# Tuning a minibinder against Cas2

Cas2 is a CRISPR-associated endonuclease that works with Cas1 to add new spacers to CRISPR arrays. The target here comes from Acidithiobacillaceae, and the site is a mostly helical surface that mixes charged and hydrophobic side chains.

Target sequence, possibly a single domain: MSRLWMICYDINDSRRRRAIEQELQRYGDRVQKSVFECLLNPEQLRALRTNLLLFLDQEHDSIRYYPLCKRCQDKVCWQGIGNRPDTAEWHIM

Starting minibinder, 86 residues: NPSGREPSEEEVDAIVREASREAVRRTAGIRDPDERLRELARAATAYVFSGATTEEEKDRADEVLQRGKDRFSRIMEREAERAARQ

Predicted starting complex, target first:
């Protein structure tokens, strides 16, 4: 029912960007400066997509939604300092 | 059934107008501009999806939001600016 989504955005206004980030925070975690991983069922995804669309400047902003299948989630790797994935890989250093 | 058909421009306009009015009404007490903007968007979306239970009805609601997007966005920005001036 729920699936993990990687949501990437480029928003050129601080007020709109804050609003988008606060909405995404309800469903997931920031993993990069402009990237969230959110757990969403189909109804939540629909509501989120339409809600975030209302904040966009069509000429200057973008949002991309990438579904992560379960197999793909298990293969996510990371390097450096930052938000950890849903695994405990952060601690192996 | 008629709920499966693409909504007319008149239907879209009516829904967008009423959703905007309701969203503004429900958020009039919010002084923080960022919070008001978020709550306006949530209220407008909730109104448009109200009573939509089938996938067909949800697709119609999504069509209304897509076609009314610029109008919703302008109203939300206006209301956030008003809150910032309070």
């Amino acid at each position: 029912m729920s699936r993990l989504w990687m949501i990437c955005y480029d928003i050129n206004d601080s007020r709109r960007r804050r609003a988008i980030e606060q909405e995404l925070q309800r469903y997931g975690d920031r993993v990069q400066k402009s990237v969230f991983e959110c757990l969403l069922n189909p109804e939540q995804l629909r509501a989120l997509r339409t809600n975030l669309l209302l904040f966009l400047d069509q000429e200057h902003d973008s949002i991309r939604y990438y579904p992560l299948c379960k197999r793909c989630q298990d293969k996510v790797c990371w390097q450096g300092i930052g938000n950890r994935p849903d695994t405990a890989e952060w601690h192996i250093m | 059934n008629p709920s499966g058909r693409e909504p007319s421009e008149e239907e879209v306009d009516a829904i967008v107008r009423e959703a905007s009015r309701e969203a503004v009404r429900r958020t009039a007490g919010i002084r923080d501009p960022d919070e008001r903007l978020r709550e306006l968007a949530r209220a407008a979306t909730a109104y448009v999806f109200s009573g939509a239970t089938t996938e067909e009805e949800k697709d119609r609601a999504d069509e209304v939001l897509q076609r009314g997007k610029d109008r919703f966005s302008r109203i939300m920005e206006r209301e956030a600016e008003r809150a910032a001036r309070q």

On the target, Leu53, Leu54 and Phe55 form a hydrophobic patch, preceded along their helix by Arg46, Ala47, Thr50 and Asn51 and followed by a loop carrying Leu56 and Gln58. Another helix supplies Arg15, Ala19, Gln22, Glu23 and Arg26. The binder meets this surface with its helices 2 and 3.

All structures and effects on binding below are computed predictions, not measurements. Every substitution is in the binder, and each mutant is built from and compared with the reference, the best design so far.

## Lys69Leu and Glu81His

The first mutant pairs Lys69Leu with Glu81His, and it is predicted to bind more loosely than the reference. In helix 3, Lys69 rests against the target's Leu53 and Gln58 and hydrogen bonds to the backbone of its Leu56, while Glu81 only grazes the target's Arg15. Leucine cannot make that hydrogen bond, a plausible cost, but the mutant has no reliable pose and either substitution could be responsible.

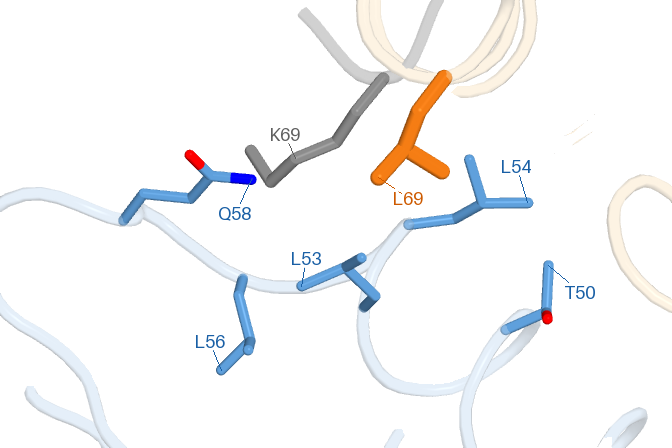
Lys69Leu, with the old side chain in gray, the new one in orange, and target residues Thr50, Leu53, Leu54, Leu56 and Gln58 in blue. Only one of the repeated predictions is pictured each time, with dashes for its possible hydrogen bonds; the description keeps to bonds found in a majority of the models.

## Gln66Ala

In the modelled complex, Gln66Ala binds about as favorably as the reference. This helix 3 glutamine lies against the target's Leu53, and alanine removes most of its side chain. The contact may contribute little, though the mutant's placement is uncertain. Gln66 stays.

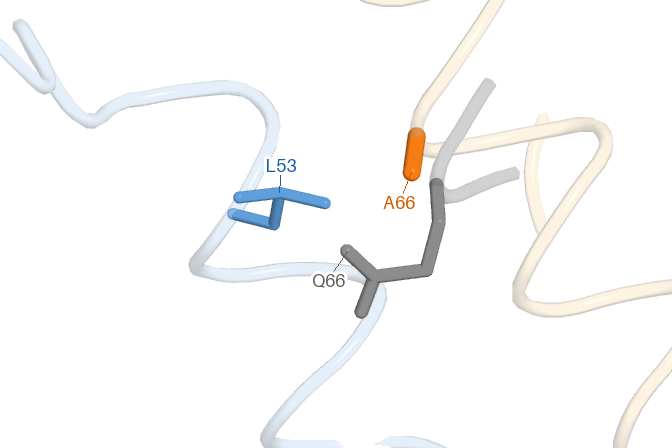
Gln66Ala beside the target's Leu53.

## Lys69Ser and Ala80Asp

Lys69Ser with Ala80Asp seems to hurt predicted binding. Serine is probably too short to reach the target's loop as lysine does, while aspartate adds a charge where helix 3 only brushes the target's Arg15. No dependable structure emerges, and the two effects cannot be separated.

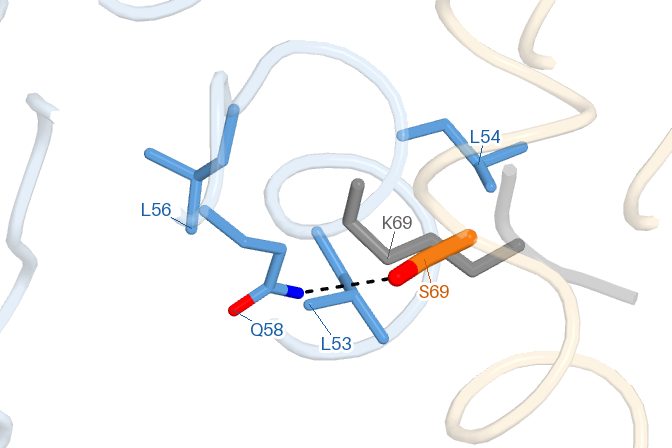
Lys69Ser with the target's Leu53, Leu54, Leu56 and Gln58.

## Glu55Trp and Gln66Asn

The computed outcome of Glu55Trp with Gln66Asn is a loss of binding. Both sit in helix 3. Tryptophan cannot replace the glutamate's salt bridge to the target's Arg46, and asparagine has less reach than glutamine toward its Leu53. Since alanine is tolerated at position 66, suspicion falls on the tryptophan, but it is not tested alone and the pose is unresolved.

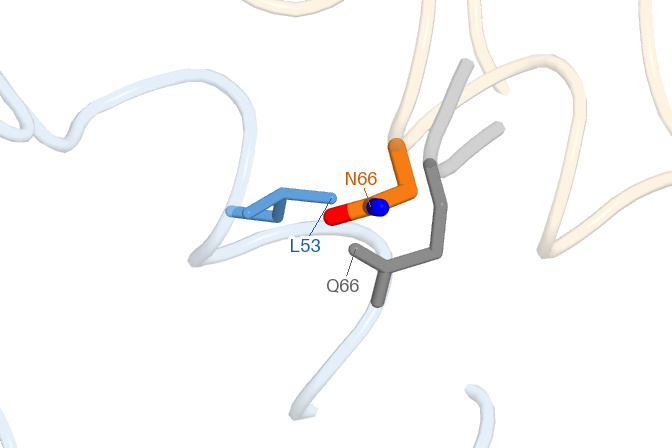
Gln66Asn beside the target's Leu53.

## Ala41Pro and Ala80Val

After Ala41Pro and Ala80Val, the binder is expected to hold the target more loosely than the reference does. Ala41 nestles against the target's Leu54 and Phe55, whereas Ala80 is peripheral. Proline lacks the backbone hydrogen that a helix needs and may distort helix 2, although a double mutant without a trustworthy pose cannot establish that.

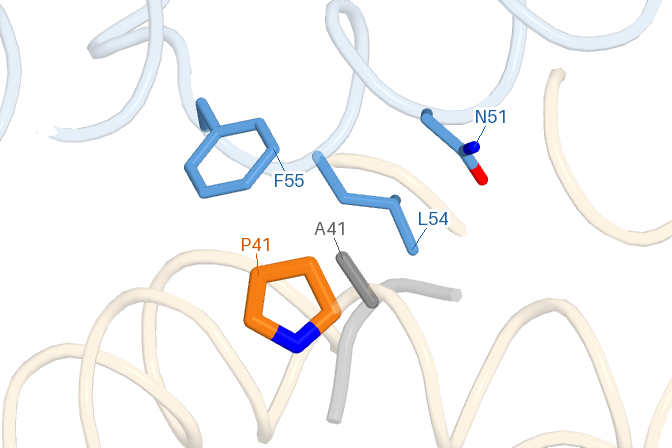
Ala41Pro with the target's Asn51, Leu54 and Phe55.

## Leu65Ala

Next comes Leu65Ala, and the result is a tighter predicted binder than the reference. The helix 3 leucine presses on the target's Thr50, whereas alanine only skims that residue and Leu53. The binder's Thr45 now settles against Thr50, suggesting that removing bulk lets helix 2 fit better. This mutant becomes the reference.

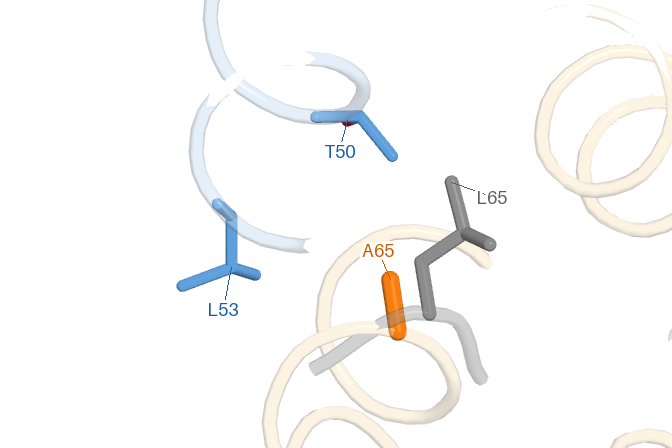
Leu65Ala with the target's Thr50 and Leu53.

## Lys58Ala

In the modelled complex, Lys58Ala binds less favorably than the reference. Lys58, in helix 3, forms a salt bridge with the target's Glu43 and meets its Arg46 through packing and a backbone hydrogen bond. Alanine keeps the Arg46 contacts but loses the bridge, and the binder's Glu55 also loses its bridge to Arg46. The missing charge pairs probably explain the decline.

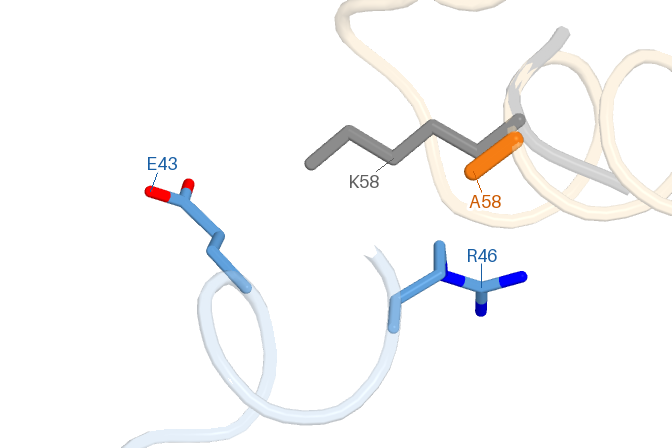
Lys58Ala with the target's Glu43 and Arg46.

## Lys58Phe

Lys58Phe seems to hurt predicted binding badly. Phenylalanine cannot pair with the target's Glu43, and its rigid ring may crowd Arg46 where a flexible lysine fits. That would explain why it fares worse than alanine, but there is no reliable pose to check.

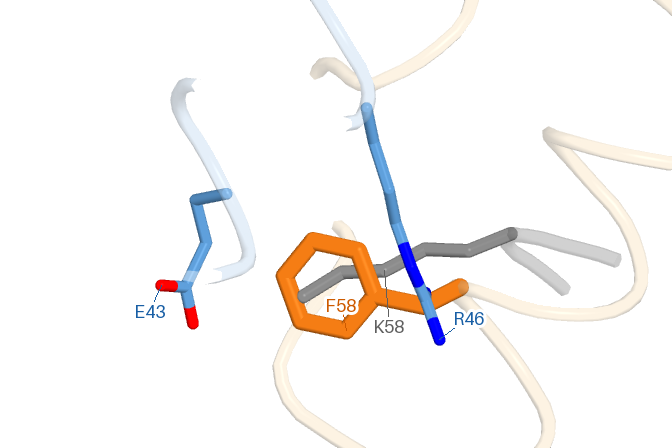
Lys58Phe with the target's Glu43 and Arg46.

## Lys58Asp

The computed outcome of Lys58Asp is a large loss of binding. A short, negative side chain replaces the positive partner of the target's Glu43. Repulsion is a reasonable inference, perhaps compounded by aspartate's poor fit in helices, though the complex cannot be placed with confidence.

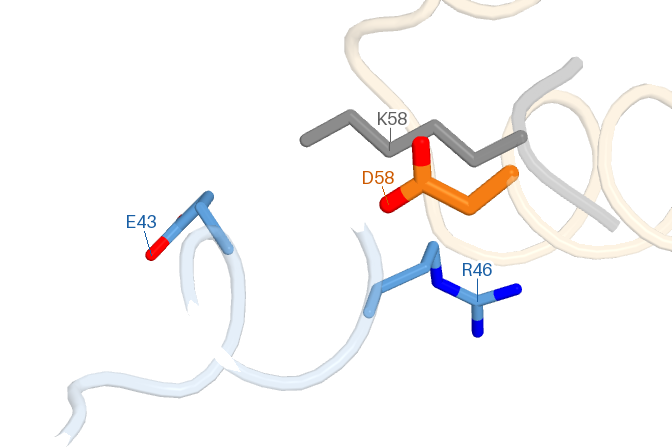
Lys58Asp with the target's Glu43 and Arg46.

## Leu37Arg

After Leu37Arg, the binder is expected to hold the target more tightly than the reference does. The helix 2 leucine touches the target's Arg15 and Phe55. Arginine keeps the Phe55 contact but puts a like charge near Arg15.

Elsewhere, the binder's Thr45 and Lys69 gain contacts with the target's Ala47 and Leu54, respectively. The binder's Asp34 loses its salt bridge to Arg18 on the target, and its Asp62 no longer rests on Arg46. These mixed changes do not clearly explain the gain. Leu37Arg is carried forward.

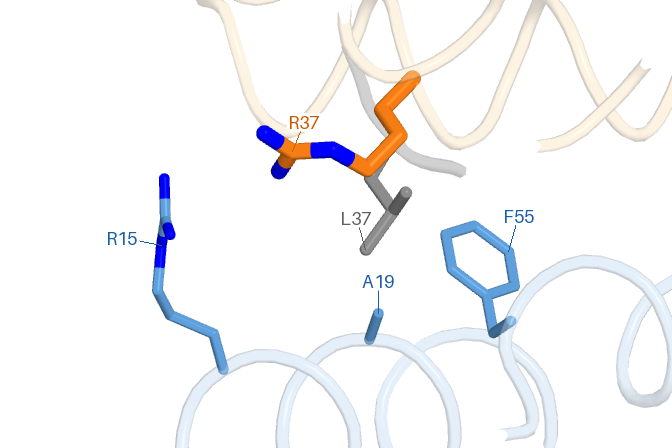
Leu37Arg with the target's Arg15, Ala19 and Phe55.

## Ala41Leu

Ala41Leu is evaluated next, and the result is a far looser predicted binder than the reference. Alanine's methyl group already meets the target's Leu54 and Phe55, so leucine probably has no room, however well its chemistry suits the patch. Without a credible pose, crowding remains an inference.

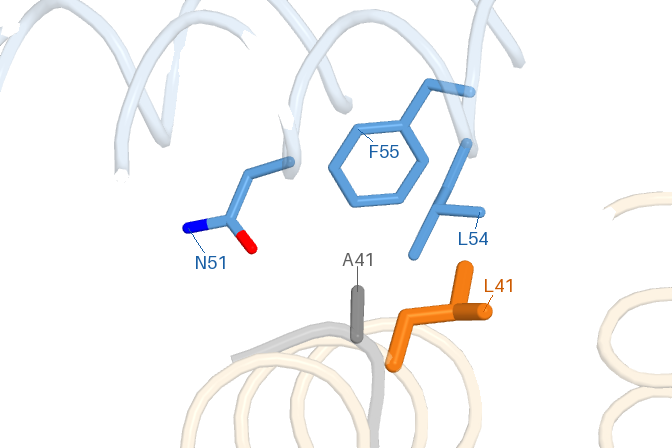
Ala41Leu with the target's Asn51, Leu54 and Phe55.

## Arg38Ile

In the modelled complex, Arg38Ile binds far less favorably than the reference. Arg38, in helix 2, lies against the target's Gln22 and Phe55 and hydrogen bonds to Gln22. Isoleucine touches both, plus Ala19, but cannot form that bond.

The binder's Thr45 also loses the target's Ala47, while its Asp34 and Asp62 regain their earlier contacts. Trading a long polar side chain for a branched hydrophobic one may be the problem, though the contacts hardly account for so large a drop.

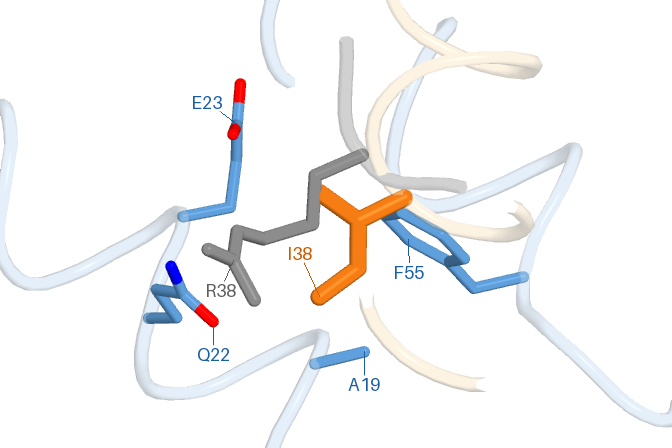
Arg38Ile with the target's Ala19, Gln22, Glu23 and Phe55.

## Lys69Arg

Lys69Arg seems to hurt predicted binding. Arginine preserves lysine's contacts with the target's Leu53, Leu54 and Gln58, along with the hydrogen bond to the Leu56 backbone. However, the binder's Ser73 loses its hydrogen bond to the backbone of the target's Leu54. The larger charged group may shift the neighboring turn of helix 3.

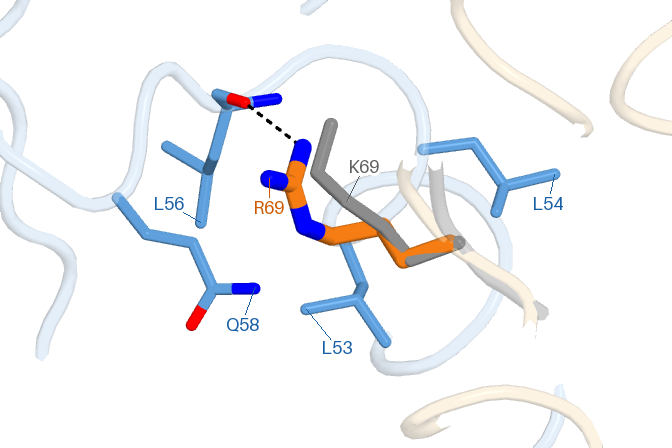
Lys69Arg with the target's Leu53, Leu54, Leu56 and Gln58.

## Lys58Glu

The computed outcome of Lys58Glu is a large loss of binding, with no dependable pose. Glutamate suits helices better than aspartate yet also fares badly. That points to their shared negative charge, which presumably repels the target's Glu43 where lysine attracts it.

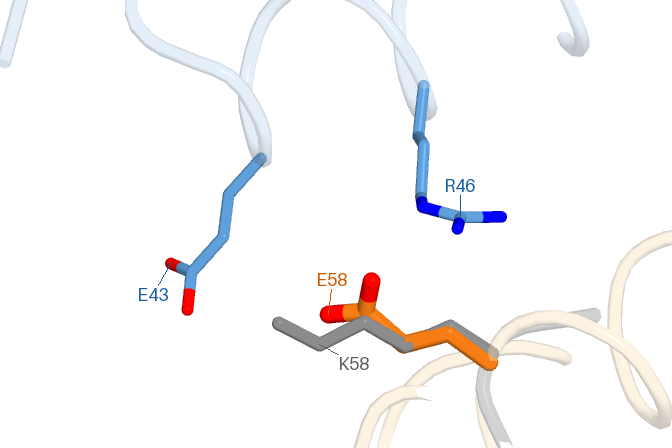
Lys58Glu laid onto the reference's pose, with the target's Glu43 and Arg46.

## Phe49Leu

After Phe49Leu, the binder is expected to hold the target more tightly than the reference does. The helix 2 phenylalanine sits against the target's Arg46 and Thr50, while leucine meets Arg46 and Ala47, perhaps fitting this helix more comfortably. The binder's Glu77 gains a salt bridge to the target's Arg15. Its Lys58 loses the bridge to Glu43, so that pairing appears dispensable in this setting. Phe49Leu joins the reference.

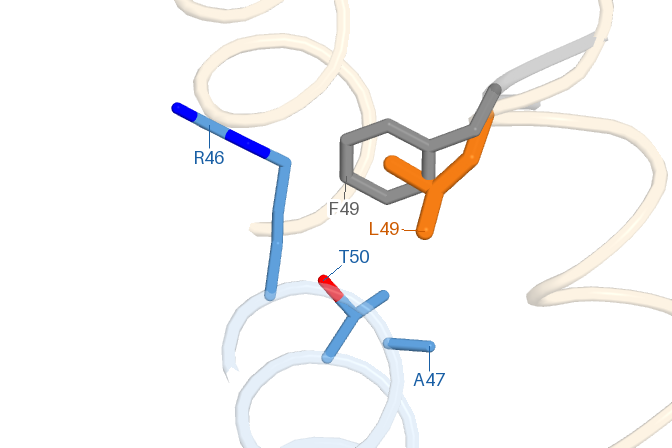
Phe49Leu with the target's Arg46, Ala47 and Thr50.

## Arg37Gln and Ala44Ile

This mutant combines Arg37Gln and Ala44Ile, and it is predicted to bind more tightly than the reference. Both lie in helix 2. Glutamine keeps the contact with the target's Phe55 and removes the like charge beside its Arg15, which now pairs with the binder's Asp34. Isoleucine rests against the target's Leu54, which alanine scarcely reaches.

In exchange, the binder's Arg38 and Ala41 lose touch with the target's Phe55 and Leu54, respectively, and its Arg42 loses a backbone hydrogen bond to the target's Asn51. Reduced repulsion and added packing could both contribute, and neither is isolated. Both substitutions are kept.

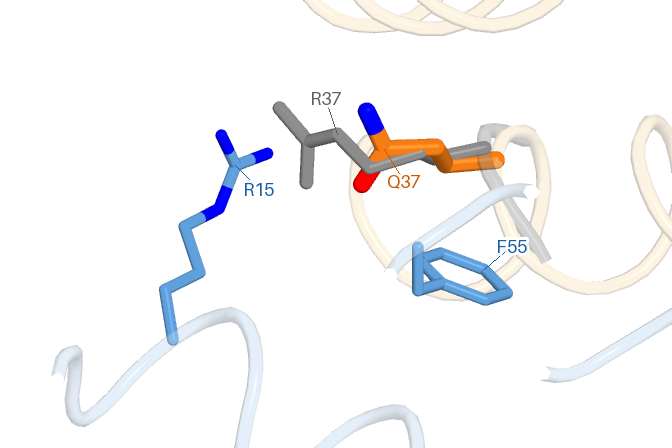
Arg37Gln with the target's Arg15 and Phe55.

## Leu37Gln, Ala44Ile, Phe49Leu and Leu65Ala together

The best design overall carries these four substitutions. It is predicted to bind far better than the starting design, and its interface is modelled with confidence.

Final sequence: NPSGREPSEEEVDAIVREASREAVRRTAGIRDPDERQRELARAITAYVLSGATTEEEKDRADEVAQRGKDRFSRIMEREAERAARQ

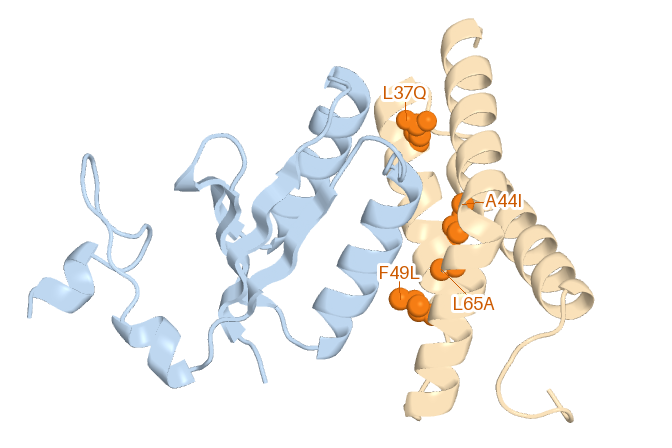
The whole final complex, with the target in pale blue, the binder in pale orange and side chains that differ from the start as orange spheres.

## What Cas2 wants from a binder

The predictions favor hydrophobic cover for the target's Leu54 and Phe55, supplied by the binder's Ile44, Phe72, Met76 and a small Ala41. Alongside, the binder's Lys69 and Ser73 hydrogen bond to the target's backbone, and even arginine is a poorer choice at position 69.

Near the target's Arg46, Ala47 and Thr50, they favor modest bulk on the binder: Thr45, Leu49 and Ala65. Lysine is the best residue tried at binder position 58, and the binder's Asp62 offers Arg46 a negative partner. Toward the target's Arg15 and Gln22, the favored design presents an acidic Asp34, a neutral Gln37 and a long, polar Arg38.

The predictions argue most strongly against an acid or phenylalanine at binder position 58, leucine at 41 and isoleucine at 38. Added hydrophobic bulk appears useful only where the interface has room for it.